Fitting an antibody to the RING-H2 finger protein ATL54

How does an antibody grip a patch made mostly of loops, where oily side chains sit among arginines, histidines and exposed backbone? It has to cover the hydrophobic parts without leaving buried polar groups short of partners. That is the problem posed by this site on ATL54 from cork oak, Quercus suber. Every structure and binding effect described here is computed, not measured.

The target, possibly a single domain of the protein: MKNQPELEEHNAELPHNHDHQPHAPMPELPQREFHAGEATTDCPVCLEELVEGESLVELPTCLHAFHPACIETWLTRNHASCPVCRLHIELQVDNVV

The starting antibody Fv: VH: EVQLVQSGAEVKKPGASVKVSCKASGYTFTRYLMYWVRQAPGQGLEWIGEIAPGDGYRNFNEKFKSRATLTVDTSTSTAYLELSSLRSEDTAVYYCARDSPRTYWGQGTLVTVSS VL: DIQMTQSPSSLSASVGDRVTITCKASQNVIAFLAWFQQKPGKAPKGLIYSGTSLSSGVPSRFSGSGSGTDFTLTISSLQPEDFATYYCQQDFDTPWTFGQGTKVEIK

Numbering runs sequentially along each chain, without an antibody scheme. Binder residues are marked heavy or light, and contacts written without a chain belong to the target. Each round makes a few swaps in the template, the best design so far.

Problem: In round 1, are heavy R31G, heavy L33Y and light G51A together predicted to enhance affinity, reduce it or leave it alone?

Solution: Reduce it. In the template, heavy R31 in CDR-H1 makes a backbone-to-backbone hydrogen bond with H88, heavy L33 rests against A80 and H88, and light G51 has no steady contact. The variant cannot be placed reliably, so no single swap can be blamed. The template stays.

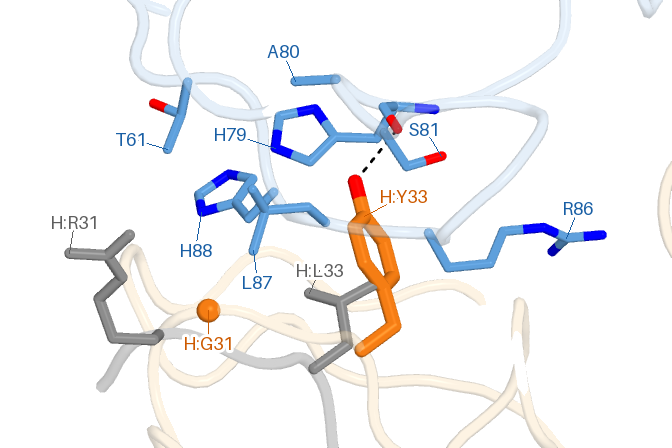
Heavy L33Y and R31G near target A80, L87 and H88, with old side chains gray, new ones orange and target residues blue. Dashes in these pictures mark polar contacts in a single prediction; the description keeps to bonds found in a majority of the models.

Problem: What happens to predicted affinity with heavy R31G and light F92W?

Solution: It holds steady. Glycine keeps the H88 bond, which needs no side chain. In CDR-L3, light F92 lies against R77 and bonds through its backbone to H79. Tryptophan does both and, in a shifted pose, also reaches V45, T73 and W74. The wider contact brings no net gain here, and neither swap is kept.

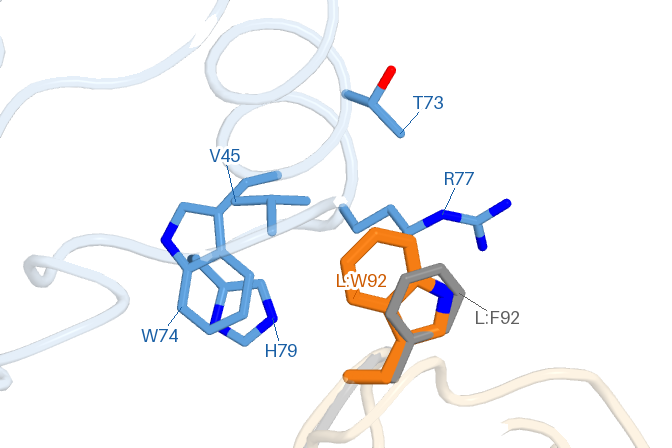
Light F92W with target V45, T73, W74, R77 and H79, the old binder laid onto the new pose.

Problem: Would the binder be expected to bind better or worse after heavy A52V and light F32L?

Solution: Worse, apparently, with no dependable pose. Heavy A52 sits against H88, where valine may crowd it. Light F32 in CDR-L1 covers V45, W74 and P83, which leucine may match less well than a flat ring. Both swaps are dropped.

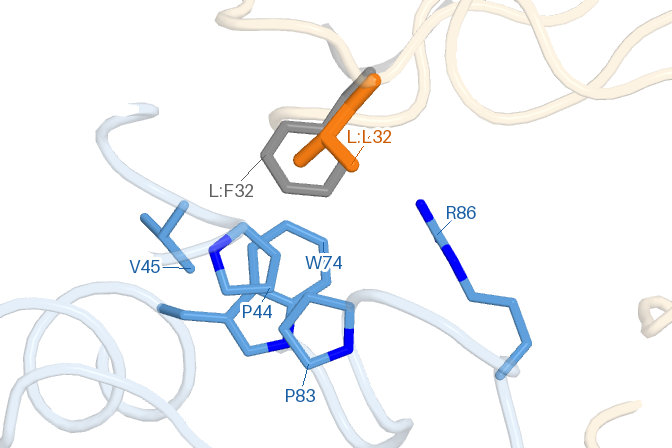
Light F32L by target V45, W74 and P83, laid onto the earlier pose.

Problem: How would you categorise the predicted effect of heavy D55F, R58D and D99W?

Solution: Affinity-reducing, so the template stands. Heavy D55 in CDR-H2 hydrogen-bonds to H88, heavy D99 in CDR-H3 lies against R86, and heavy R58 has no regular partner. The new pose is uncertain, but replacing acids with bulky rings beside histidine and arginine plausibly costs polar complementarity.

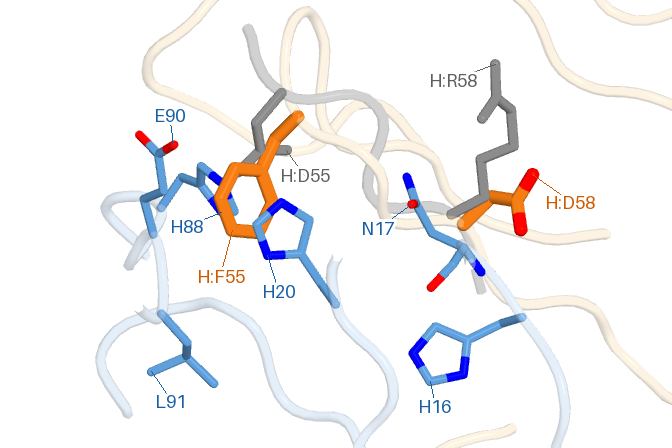
Heavy D55F and R58D near target H88 and E90, laid onto the earlier pose.

Problem: What do heavy D55H, G56T and S100W do to modelled affinity?

Solution: It falls, and the set is discarded. Heavy D55 loses its carboxylate, heavy G56 has no steady contact to lose, and heavy S100 only grazes C85 and R86. Tryptophan may be too large there, though no trustworthy structure emerges to check.

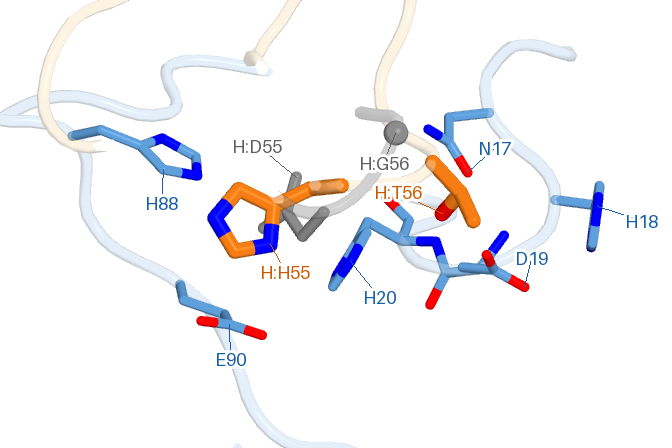
Heavy D55H and G56T near target H20, H88 and E90, laid onto the earlier pose.

Problem: Should predicted binding be better or worse after heavy R58T, light A31H and light D93S?

Solution: Better. Light A31 only brushes L47, whereas histidine packs against it and hydrogen-bonds to the P44 backbone. Light S93 settles against R77, which the aspartate hardly reached, while heavy 58 still makes no steady contact. The pose shifts, and light I30 loses its packing on V45 and L47. The histidine is a plausible contributor, but the swaps share the credit and all enter the template.

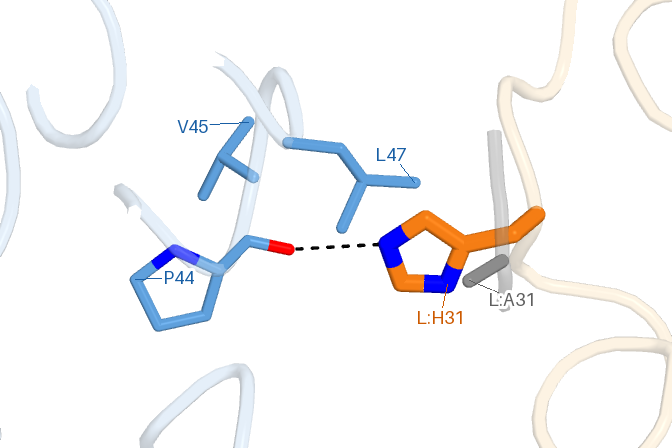
Light A31H with target P44, V45 and L47.

Problem: In round 7, is heavy Y57A with light F32W predicted to be enhancing, reducing or neutral?

Solution: Strongly affinity-reducing. Heavy Y57 bonds to the N78 backbone and leans on A80, and alanine lacks both its hydroxyl and its reach. Light F32, now against W74 and P83, may have no room to grow. The variant finds no convincing pose and is set aside.

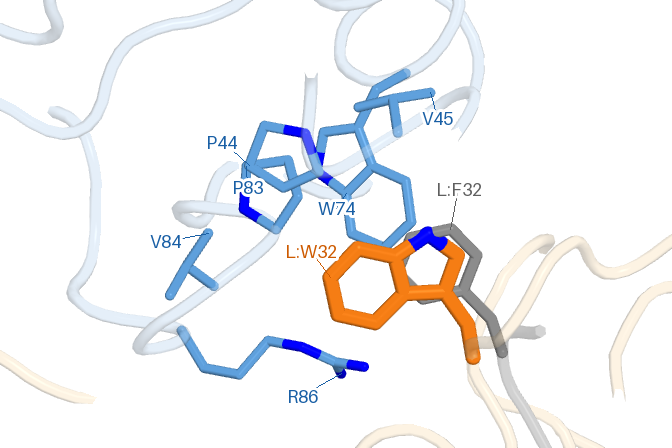
Light F32W near target V45, W74, P83 and R86.

Problem: Where does computed affinity go with heavy L33F and light F32D?

Solution: Sharply down, and the template stays. Heavy 33 gains bulk beside A80 and H88, while light 32 offers a charge to W74 and P83. Burying a carboxylate against nonpolar rings is usually costly, making it the likelier culprit, though the placement is too uncertain to confirm this.

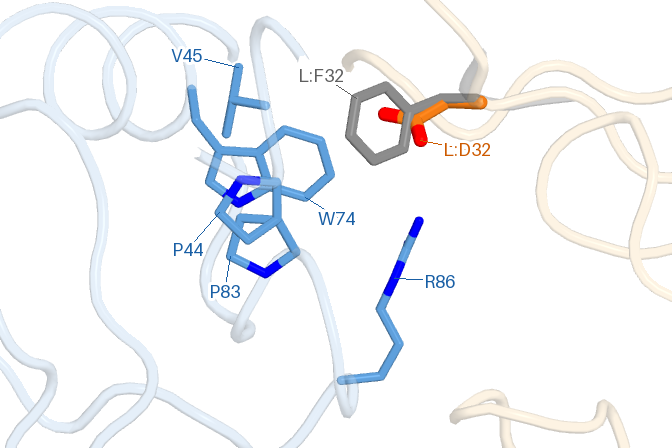
Light F32D by target W74, P83 and R86, laid onto the earlier pose.

Problem: Would you expect better or worse binding from light H31I and F32R?

Solution: Worse, in the prediction, and without a settled pose. Isoleucine could still touch L47, but its side chain cannot hydrogen-bond to P44. Arginine brings a flexible, charged group to the W74 and P83 patch. Neither is kept.

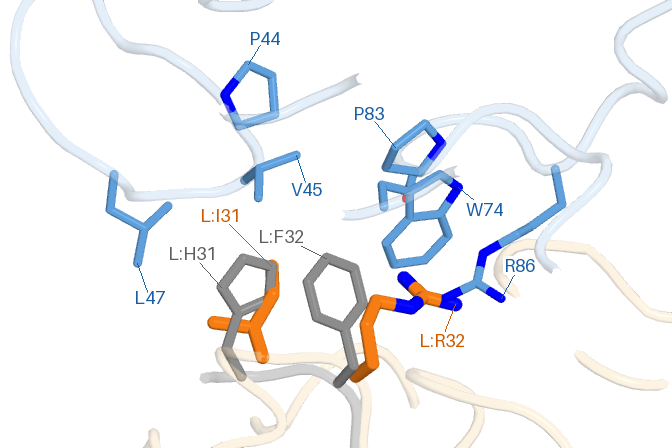
Light H31I and F32R by target P44, L47, W74 and P83, laid onto the earlier pose.

Problem: Which category fits the predicted effect of heavy A52S and light H31N?

Solution: Affinity-reducing. Serine adds a hydroxyl where heavy A52 meets H88. Asparagine can donate a hydrogen bond, but may not reproduce histidine's fit against P44 and L47. The modelled complex is too doubtful to separate these ideas, and the template is unchanged.

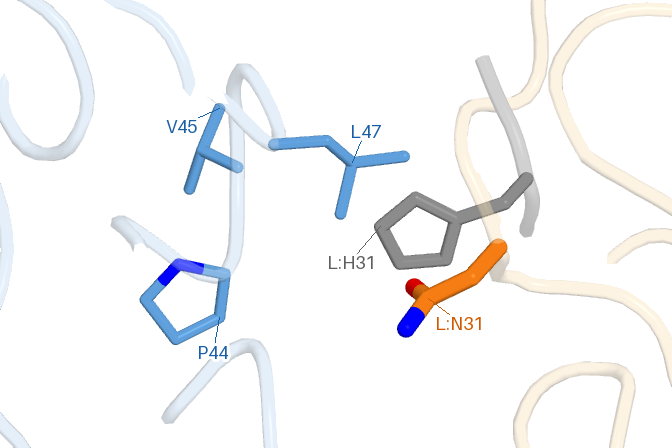
Light H31N with target P44, V45 and L47.

Problem: What happens to predicted affinity when heavy Y57V and light F32S are introduced?

Solution: It falls steeply. Valine cannot make tyrosine's bond to N78, and serine is too small to cover W74 and P83. Losing aromatic contacts in both chains may explain why no clear pose appears. The pair is dropped.

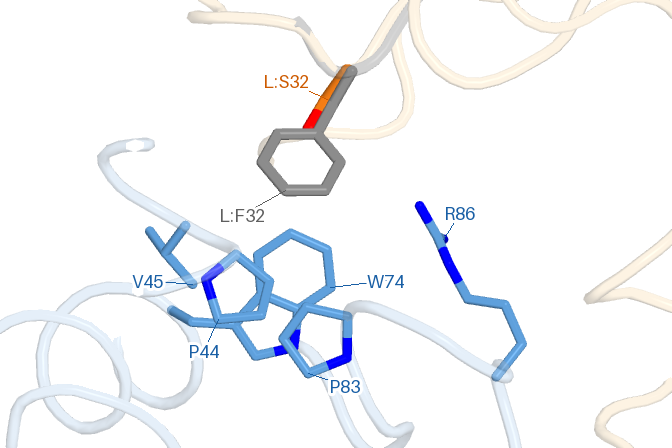
Light F32S by target W74 and P83, laid onto the earlier pose.

Problem: Is binding modelled as better or worse after light I30W and F32W?

Solution: Much worse. Light I30 only skims V45, and light F32 already meets W74 and P83. Tryptophans at both positions may overfill this part of CDR-L1, although the variant's position is unresolved. The template holds.

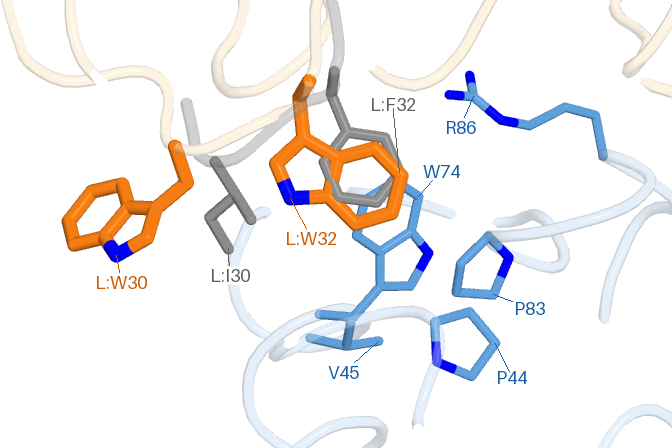
Light I30W and F32W near target P44, V45, W74 and P83.

Problem: In round 13, are light F32M and T94Y predicted to enhance affinity, reduce it or be neutral?

Solution: Reduce it, again without a reliable pose. Methionine keeps light 32 oily but gives up the ring. Light T94 hydrogen-bonds to N78 and the R77 backbone and packs against N78, a spot that may not suit tyrosine's long ring. Both are left behind.

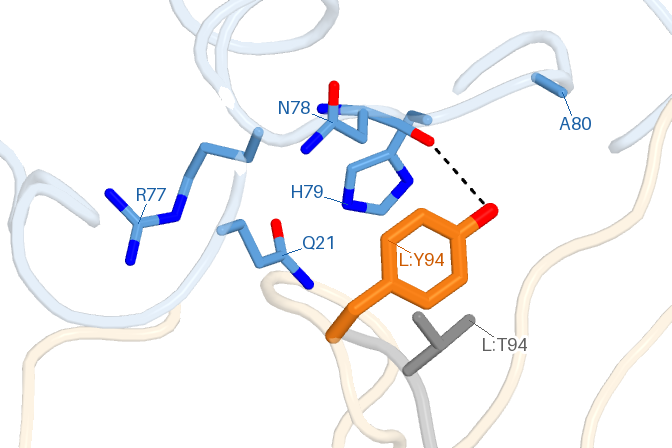
Light T94Y near target R77, N78 and H79.

Problem: How does computed affinity respond to heavy Y32F and light Q27N?

Solution: It holds steady, though the pose moves. Phenylalanine rests on L87 as heavy Y32 does, suggesting that the hydroxyl is dispensable. Light 27 has no steady contact either way. The template remains.

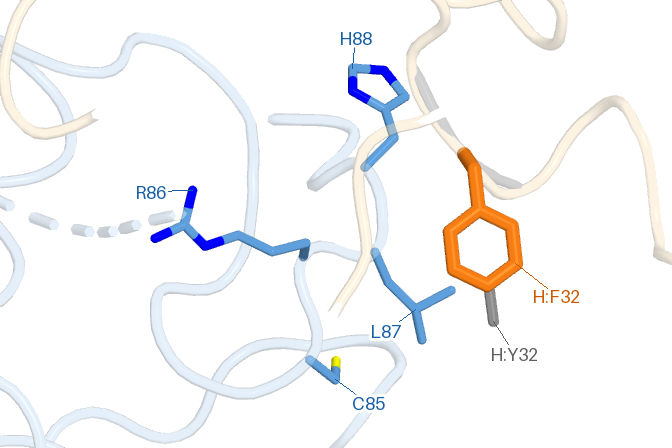
Heavy Y32F by target R86 and L87, the old binder laid onto the new pose.

Problem: Would predicted binding be better or worse after heavy S100G and light F92W?

Solution: Better, and both join the template. Light W92 again adds V45, T73 and W74 to its R77 contact and keeps the backbone bond to H79. Heavy G100, like serine, only grazes C85 and R86. As the pose shifts, heavy P101 meets R86 and light H31 gains a bond to the V45 backbone. Since F92W brought no net gain in round 2, the glycine or the altered template probably matters too.

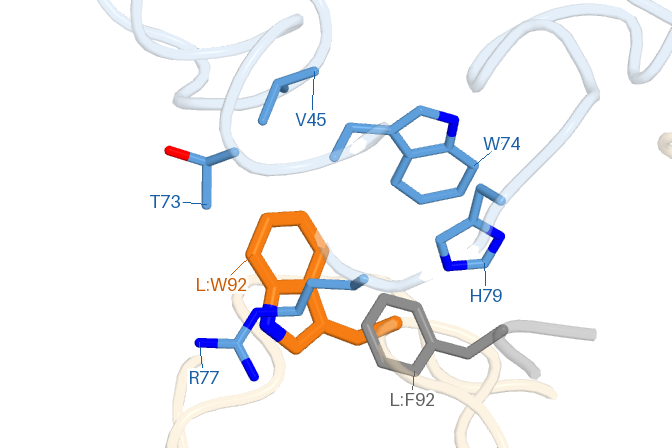
Light F92W with target V45, T73, W74, R77 and H79.

Problem: How would you categorise the predicted effect of heavy L33Y with light T94L?

Solution: Strongly affinity-enhancing, and both are carried forward. Heavy Y33 keeps leucine's contacts with A80 and H88, extends to H79 and S81, and hydrogen-bonds to the A80 backbone. Light T94 by now hardly touches R77 and N78, while leucine packs on N78 and pairs its backbone with that of R77.

The pose shifts so that heavy E50 and D99 both hydrogen-bond to H79. Heavy Y57 loses N78 and A80, and heavy D55 stops packing on H88. L33Y was also part of the weaker prediction in round 1, so its value seems to depend on its surroundings.

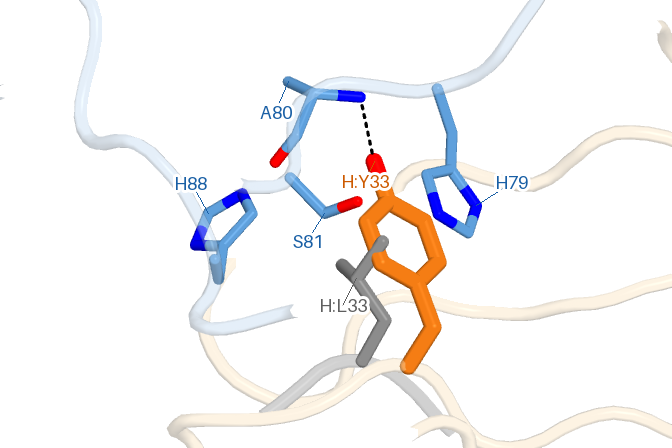
Heavy L33Y with target H79, A80, S81 and H88.

Problem: What happens to predicted affinity with heavy D55N and light I30L?

Solution: It holds steady. Heavy N55 loses aspartate's hydrogen bond and only brushes H88, while light L30 and H31 both gain packing on V45. These changes may offset each other, or both may be minor. The template stays.

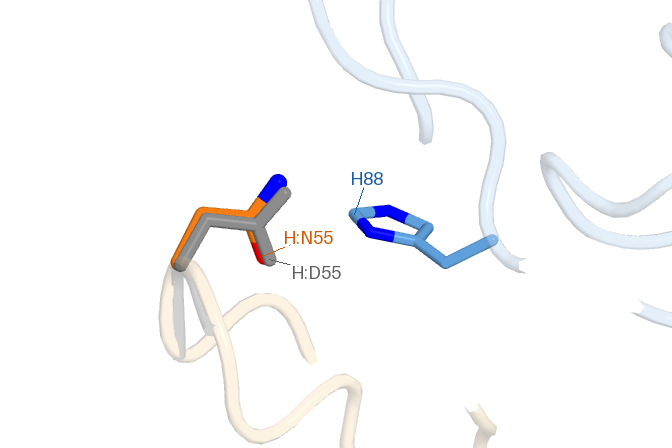
Heavy D55N with target H88, the old binder laid onto the new pose.

The best design is therefore the one from round 16, with heavy L33Y, R58T and S100G and light A31H, F92W, D93S and T94L. It is predicted to bind far better than the start, and its interface is modelled with confidence.

Its sequence: VH: EVQLVQSGAEVKKPGASVKVSCKASGYTFTRYYMYWVRQAPGQGLEWIGEIAPGDGYTNFNEKFKSRATLTVDTSTSTAYLELSSLRSEDTAVYYCARDGPRTYWGQGTLVTVSS VL: DIQMTQSPSSLSASVGDRVTITCKASQNVIHFLAWFQQKPGKAPKGLIYSGTSLSSGVPSRFSGSGSGTDFTLTISSLQPEDFATYYCQQDWSLPWTFGQGTKVEIK

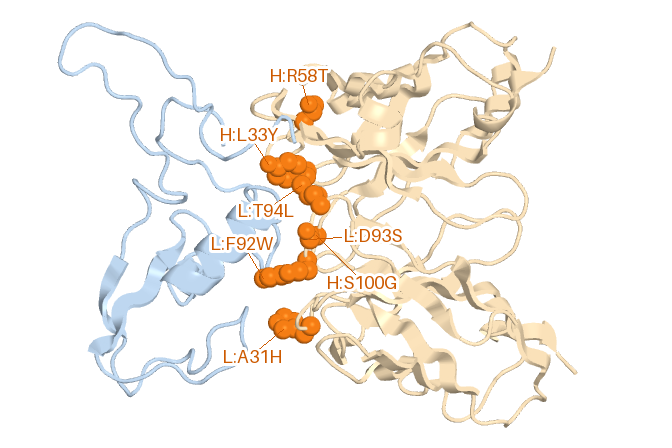
The whole final complex, with the target pale blue, the binder pale orange and side chains that differ from the start as orange spheres.

Against this target, the predictions favor aromatic cover for the V45, W74 and P83 patch. That means phenylalanine at light 32, with tryptophan at light 92 reaching across to T73 and R77. They also favor side chains that both pack and hydrogen-bond to exposed backbone: histidine at light 31 for P44, V45 and L47, and tyrosine at heavy 33 for A80 and its neighbours. Leucine at light 94 and tryptophan at light 96 sit against N78, and an aromatic ring at heavy 32 covers L87.

The favored design meets the target's histidines and R86 with acids. Heavy E50 and D99 bond to H79, heavy D55 bonds to H88, and heavy D99 and light D91 form salt bridges with R86.

Above all, the predictions argue against replacing light F32. Every variant that did so fared worse, though each carried another swap as well. With the same caveat, they discourage changing light H31 or heavy A52, putting bulky rings at heavy 99 or 100, and trimming heavy Y57 while it still touches the target.